# Designing a minibinder against an archaeal nucleoside 2-deoxyribosyltransferase

The target is nucleoside 2-deoxyribosyltransferase from Archaea.

Target sequence: MEKDYLYDVYMLCPVRNATDEEKKYLLEYKKKLEEKGFKVHYSAETPQEDETGGYGIVTDHCDEILNSKTVHIYWNPSSQGSYVDLGSSLIENRRRGLDILLMKKNIVRKIVDTQKKDWIEKKMEGFPKSYEMVLLYLDSIAEEETRISLE

Starting binder sequence: SMTLVEQLRDALEYVEAAGSPQKTRKARRLLERIAEDAGGDEEALEIADPELAADVKLFVFFVNLERQ

Predicted starting complex, target first:
């Protein structure tokens, strides 16, 4: 039995600290998804005021992830909010198979490449354990329905 | 040495035998995308559709890592 979600895609991405270039990319990404007929949630287009010191924003993100069929991530490892939203998304991935996809996965690959170079320089074996490796894994197994390409 | 598509088919055989329905569906969907985009030119996939080739490499990488 398939549930109707309010959104096909939740965009997990920087909002407050997004650069102008990142904002342009994210708006174009949203546009391309909408051109394919997908309903998209993009938090930058919602009010950012939170008189609860963060509780309201964090739980709004949880609620909108619950309302979404998939999550697409523009990963910025400096964004604390993104780690929280990733955690919420992982619970939904485990519970109901919510797919988690990467936007611009080359950003994440470059981070992993640097992690691997540091690992080798320190004469360590195997692969580093990191959230970036987790993200690459999730993207590698995600379904293709909402996947798009944007440079 | 195996082509990227041959590696994907090998990964598919592994994930099917391992009883992994999600990974099995993903591998089959990737093969469908190859047929749609490359017109059956499996050996030129990296030139014809480098993004799809990257997606296939990523999937194969993690399946092989699991097999270790």
């Amino acid at each position: 039995m398939e549930k109707d979600y309010l959104y096909d895609v939740y965009m997990l991405c920087p909002v407050r600290n997004a650069t102008d270039e990142e904002k342009k990319y994210l708006l174009e990404y949203k546009k391309k998804l909408e051109e394919k007929g997908f309903k998209v949630h993009y938090s930058a287009e919602t009010p950012q005021e939170d008189e609860t010191g963060g509780y309201g924003i964090v739980t709004d993100h949880c609620d909108e992830i619950l309302n979404s069929k998939t999550v697409h991530i523009y990963w910025n490892p400096s964004s604390q909010g993104s780690y929280v939203d990733l955690g919420s998304s992982l619970i939904e991935n485990r519970r109901r198979g919510l797919d988690i996809l990467l936007m611009k996965k080359n950003i994440v690959r470059k981070i992993v490449d640097t992690q691997k170079k540091d690992w080798i320089e320190k004469k360590m074996e195997g692969f580093p354990k990191s959230y970036e490796m987790v993200l690459l894994y999730l993207d590698s197994i995600a379904e293709e329905e909402t996947r798009i390409s944007l440079e | 040495s195996m082509t990227l598509v041959e590696q994907l088919r090998d990964a598919l055989e592994y994930v099917e035998a391992a009883g992994s329905p999600q990974k099995t569906r993903k591998a089959r969907r990737l093969l469908e995308r190859i047929a749609e985009d490359a017109g059956g030119d499996e050996e030129a996939l990296e030139i014809a559709d480098p993004e799809l080739a990257a997606d296939v490499k990523l999937f194969v990488f993690f399946v092989n890592l699991e097999r270790q």

All structures and changes in binding described here are computed predictions, not measurements.

## Contacts along the binder's second and third helices

What do R29N and L58R do to the starting binder, our first template? Its Arg29, on helix 2, rests against the target's Glu144, and its Leu58, on helix 3, against Leu136 and Ser140. The variant ranks worse and has no reliable pose. Arginine at 58 may be repelled by the target's nearby Lys105 and Arg109.

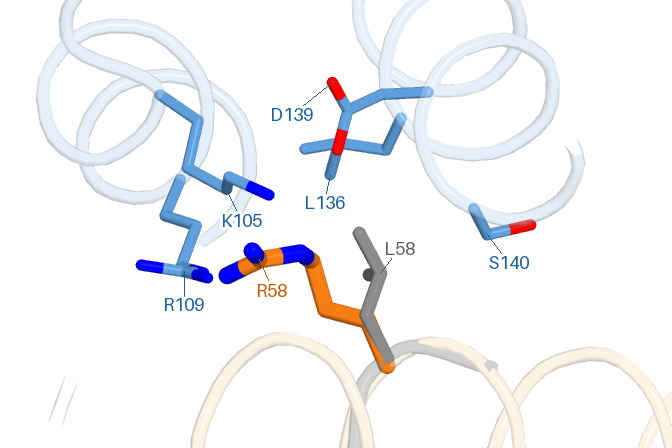
L58R, overlaid on the template's pose near Lys105, Arg109 and Leu136, with the old side chain gray, the new one orange and target residues blue. These views use one predicted model apiece and draw its polar contacts as dashes; the text counts only contacts that most of the models share.

How do R33A and F61L fare? The binder's Arg33 forms a salt bridge with the target's Glu144, and Phe61 leans on the target's Phe127. The pair is predicted to be harmful, leaving the binder's placement uncertain. Losing either the charge pair or the aromatic contact could be responsible.

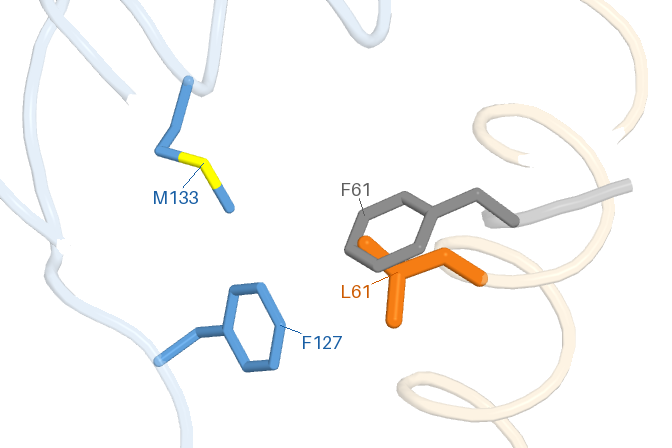
F61L beside the target's Phe127 and Met133.

What about R33I with F62W? Arg33 pairs with the target's Glu144, while Phe62 lies against its Met133, Leu136 and Tyr137. This design ranks worse, with no dependable pose. Isoleucine cannot form the salt bridge, and tryptophan may be too bulky for the patch.

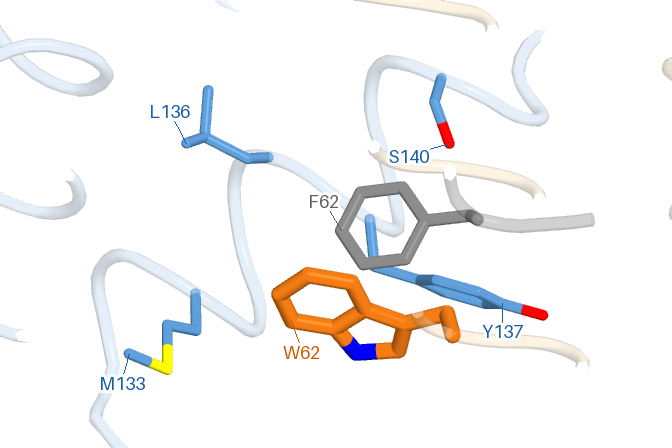
F62W among the target's Met133, Leu136 and Tyr137.

What follows from L58D and Q68R? Leu58 touches the target's Leu136 and Ser140, while Gln68, at the binder's tail, has no steady partner. The variant is predicted to bind much more tightly and becomes the template. Asp58 still touches Leu136 and forms a salt bridge with the target's Arg109, as Asp55 now does too, while Arg68 only grazes Trp119. On helix 2, Gln22 gains a hydrogen bond to the target's Asp99, and Arg29 a salt bridge with Glu144. Matching Arg109's charge is the likeliest benefit, though the substitutions are not tested separately.

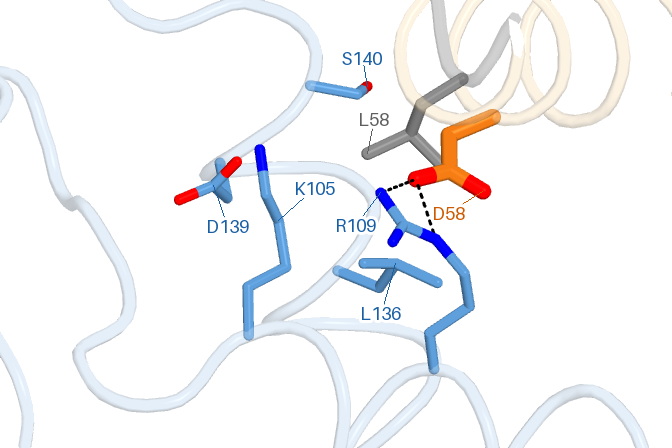
L58D near the target's Lys105, Arg109 and Leu136.

How does this template respond to K26N and D58Y? Lys26 hydrogen-bonds to the target's backbone at Ser140 and Ala142, and Asp58 pairs with Arg109. The result ranks far worse and cannot be placed with confidence. Asparagine may be too short to reach that backbone, and tyrosine lacks aspartate's charge.

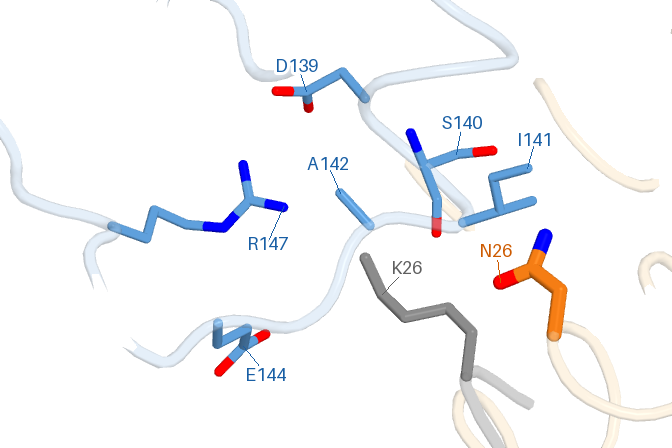
K26N beside the target's Ser140, Ile141 and Ala142.

## The edges of the interface

What do Q22R and N64D bring? Gln22 hydrogen-bonds to the target's Asp99 and touches Ile141, while Asn64, on helix 3, makes no lasting contact. This round ranks better, and both substitutions enter the template. Arg22 keeps Ile141, forms a salt bridge with Asp99 and hydrogen-bonds to the backbone of Gly97. Asp64 has no partner, so the arginine's charge and reach are the more plausible cause. The far end also shifts: the binder's Leu65 and Arg68 settle against Trp119, and Arg68 bonds to the Met124 backbone, while Phe59, Phe61 and Glu66 each lose a contact.

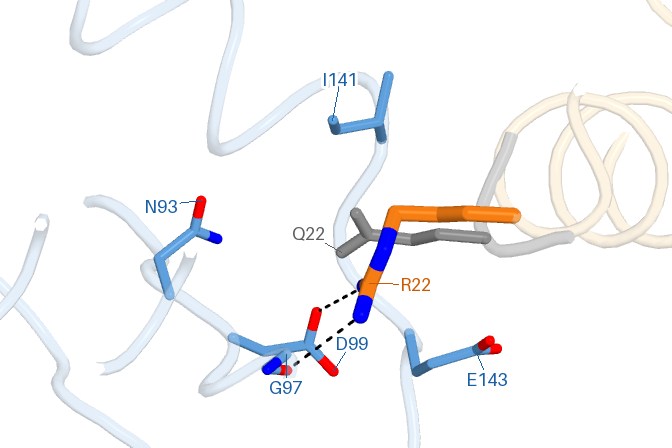
Q22R near the target's Gly97, Asp99 and Ile141.

What happens with R25I and R68E? Arg25 pairs with the target's Glu143, while Arg68 lies against Trp119 and Phe127 and bonds to the Met124 backbone. Predicted binding is much weaker. Neither new residue holds a contact, and the binder's Leu65 slips off Trp119. Isoleucine offers Glu143 no charge, and glutamate cannot donate a hydrogen bond to a backbone carbonyl, so both may contribute.

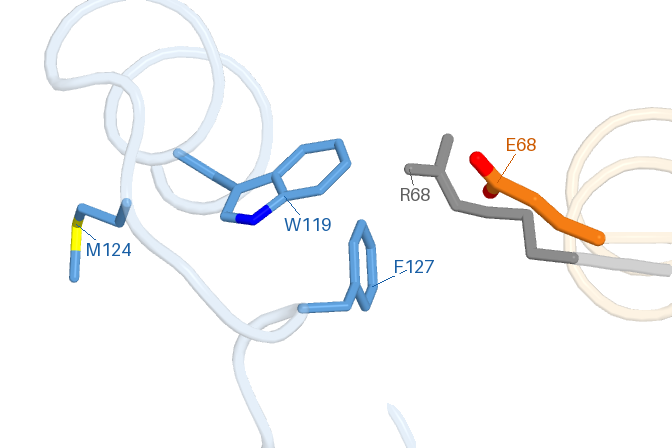
R68E near the target's Trp119, Met124 and Phe127.

## The target's charged and hydrophobic patches

What is the effect of E51M and A54L on helix 3? Glu51 forms a salt bridge with the target's Arg109, and Ala54 sits against the same residue. The pair is predicted to be very harmful, and no clear pose emerges. Methionine removes a favorable charge, and leucine may crowd the arginine.

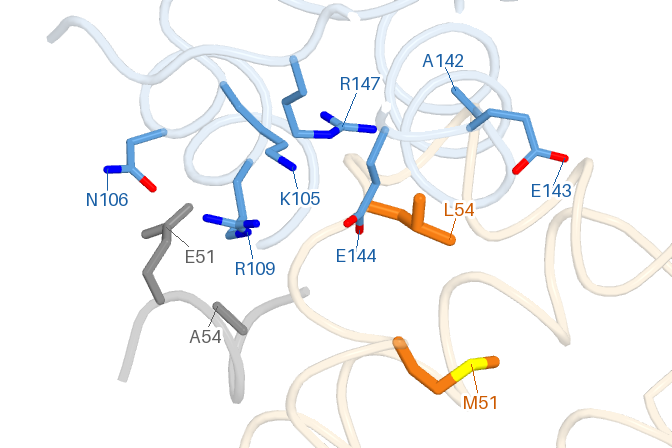
E51M and A54L, overlaid on the template's pose near the target's Lys105 and Arg109.

How do D58F and F62L compare with the template? Asp58 contacts the target's Arg109 and Leu136, and Phe62 covers Met133, Leu136 and Tyr137. They rank far worse, with the binder's position unresolved. A ring at 58 cannot supply the salt bridge, and leucine may cover the hydrophobic patch less fully.

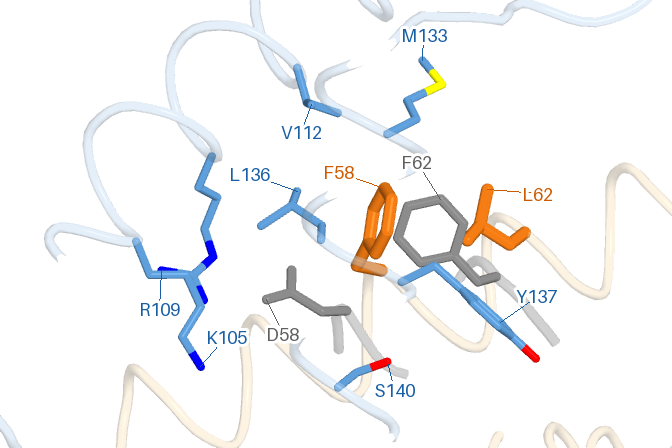
D58F and F62L near the target's Arg109, Met133, Leu136 and Tyr137.

What comes of R25L with D55K? Arg25 pairs with the target's Glu143, and Asp55 with both Lys105 and Arg109. The variant is predicted to bind far more weakly and lacks a trustworthy pose. Leucine cannot pair with glutamate, and lysine at 55 probably turns attraction into repulsion.

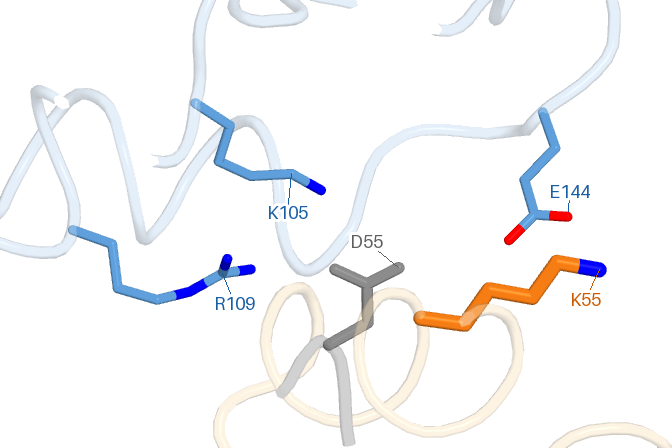
D55K, overlaid on the template's pose beside the target's Lys105 and Arg109.

Where do A54M and D58A lead? Ala54 touches the target's Arg109, while Asp58 pairs with it and touches Leu136. The design ranks far worse and has no settled placement. Methionine may crowd position 54. At 58, small and large neutral residues have now both fared poorly, which suggests that charge matters there.

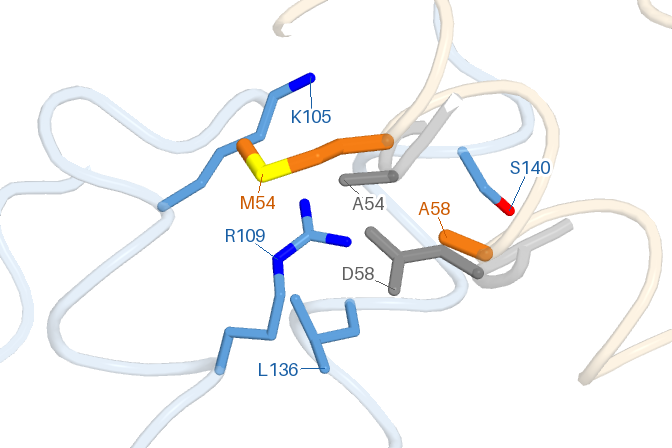
D58A and A54M around the target's Arg109 and Leu136.

What about R33N and F62S? Arg33 pairs with the target's Glu144, and Phe62 rests on Met133, Leu136 and Tyr137. Together they are predicted to be very harmful, with no convincing pose. Asparagine gives up the charge, and small, polar serine would probably leave the hydrophobic patch uncovered.

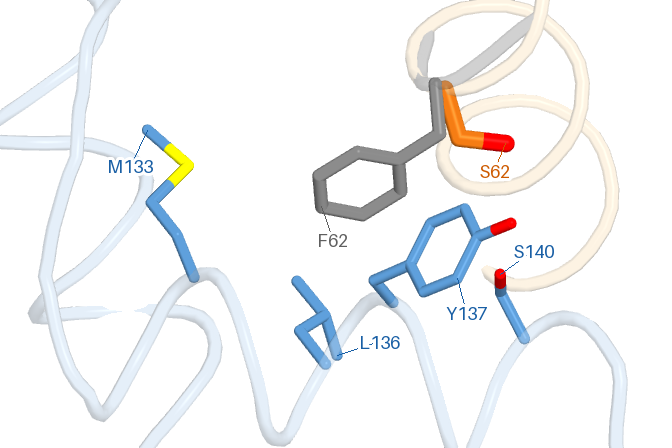
F62S, overlaid on the template's pose near the target's Met133, Leu136 and Tyr137.

## Around the target's Tyr137 and Lys105

How do K23Y and D55E fare? Lys23, on helix 2, hydrogen-bonds to the target's Tyr137, and Asp55 bridges Lys105 and Arg109. This round ranks far worse and yields no reliable pose. Glutamate keeps the charge, so its extra length may spoil the geometry, or the tyrosine at 23 may be the whole problem.

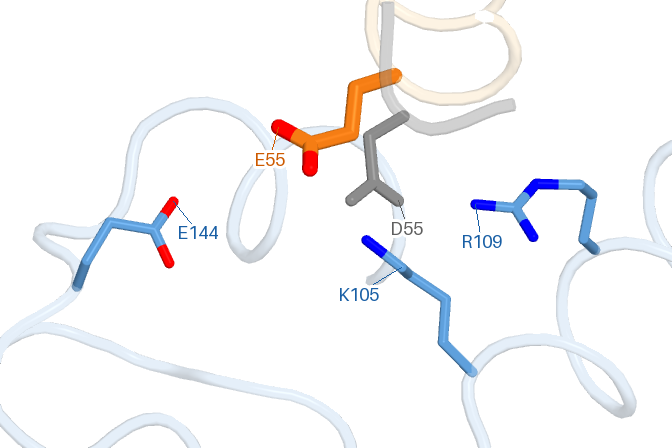
D55E beside the target's Lys105 and Arg109.

What do K23R and E42D do? Lys23 bonds to the target's Tyr137, while Glu42, in a binder loop, has no steady partner. The pair is predicted to be helpful and joins the template. Arg23 rests against Ile141 in place of the Tyr137 bond, and Asp42 makes no lasting contact. This small exchange does not clearly explain the gain.

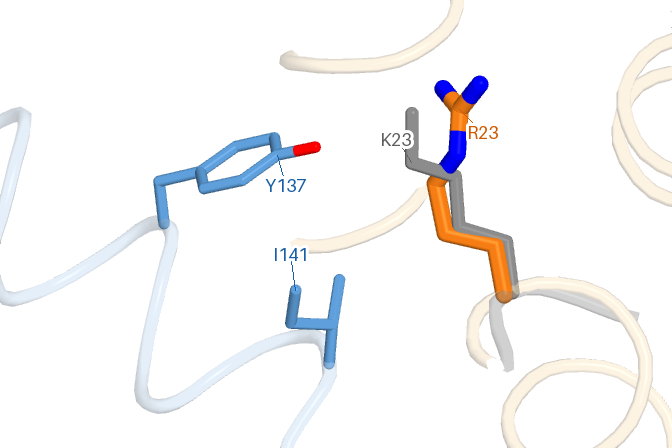
K23R near the target's Tyr137 and Ile141.

What is the effect of D55N and F61H? Asp55 pairs with the target's Lys105 and Arg109, and Phe61 now leans on Lys116. Binding is predicted to be much weaker, and the pose is uncertain. Asparagine has aspartate's size without its charge, which points to the lost salt bridges, though the more polar histidine may also play a part.

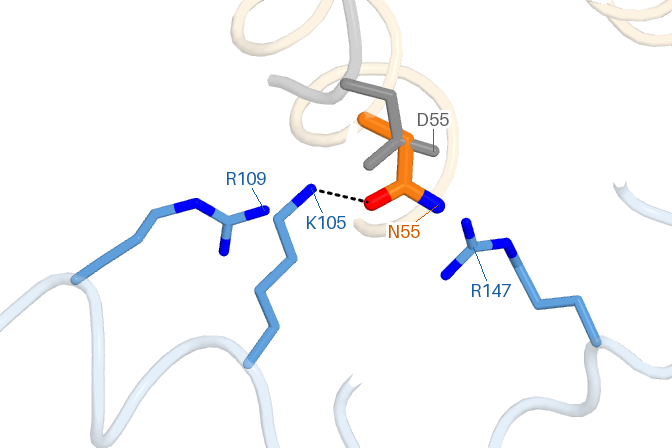
D55N near the target's Lys105 and Arg109.

## The target's loops and aromatic side chains

What happens with R22V and F62L? Arg22 engages the target's Gly97, Asp99 and Ile141, and Phe62 covers Met133, Leu136 and Tyr137. The variant ranks far worse, without a well-defined pose. Valine can make neither of arginine's polar contacts, and leucine may again be a poor match for the patch.

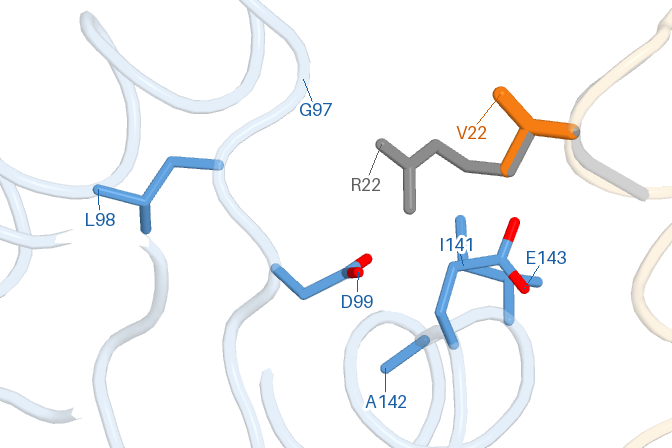
R22V, overlaid on the template's pose near the target's Gly97, Asp99 and Ile141.

How do L65F and R68Y fare? Leu65 nestles against the target's Trp119, Phe127 and Pro128, while Arg68 touches both aromatic rings and bonds to the backbone of Met124 and Gly126. The pair is predicted to be very harmful. Phe65 keeps all of leucine's partners, but Tyr68 holds none, and the binder's Glu51 loses its salt bridge with Arg109. The loss of Arg68's contacts is the likelier cause, though the larger Phe65 could also shift the helix.

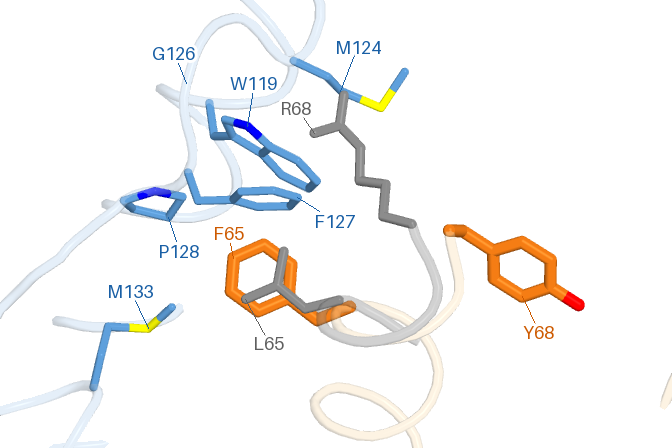
L65F and R68Y near the target's Trp119, Met124, Gly126, Phe127 and Pro128.

## What this target wants from a binder

The best design carries Q22R, K23R, E42D, L58D, N64D and Q68R. It ranks far better than the start, and its interface is predicted with confidence.

Final binder sequence: SMTLVEQLRDALEYVEAAGSPRRTRKARRLLERIAEDAGGDDEALEIADPELAADVKDFVFFVDLERR

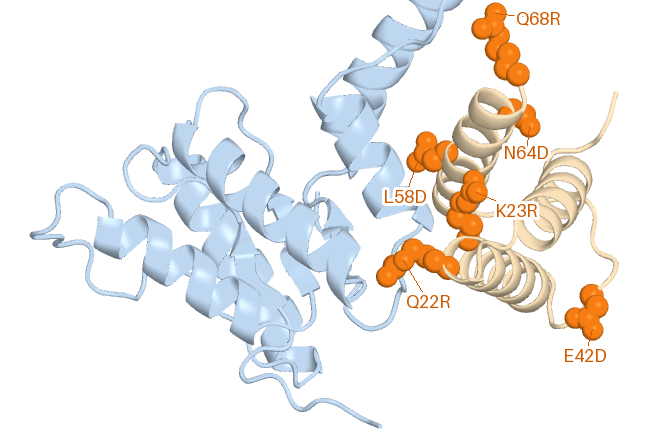
The final complex, with the target pale blue, the binder pale orange and side chains that differ from the start as orange spheres.

Every round changes two residues, so preferences at single positions are inferred. On binder helix 2, the predictions favor long, positive side chains. Arg22 reaches the target's Asp99 and Gly97, Arg23 rests on Ile141, and Arg25 pairs with Glu143. Lys26, Arg29 and Arg33 gather around Glu144, with Lys26 also bonding to the nearby backbone.

On helix 3, they favor acidic residues at 51, 55 and 58 facing the target's Arg109 and Lys105, with aspartate at 55 and 58 and a small alanine at 54. The helix then needs hydrophobic side chains: Phe61 against the target's Lys116, Phe62 on Met133, Leu136 and Tyr137, and Leu65 on Trp119, Phe127 and Pro128. At the tail, Arg68 offers both packing and hydrogen bonds to the target's backbone.

The predictions argue against neutralizing or reversing the paired charges, adding bulk at 54, replacing either of those phenylalanines, or giving up Arg68.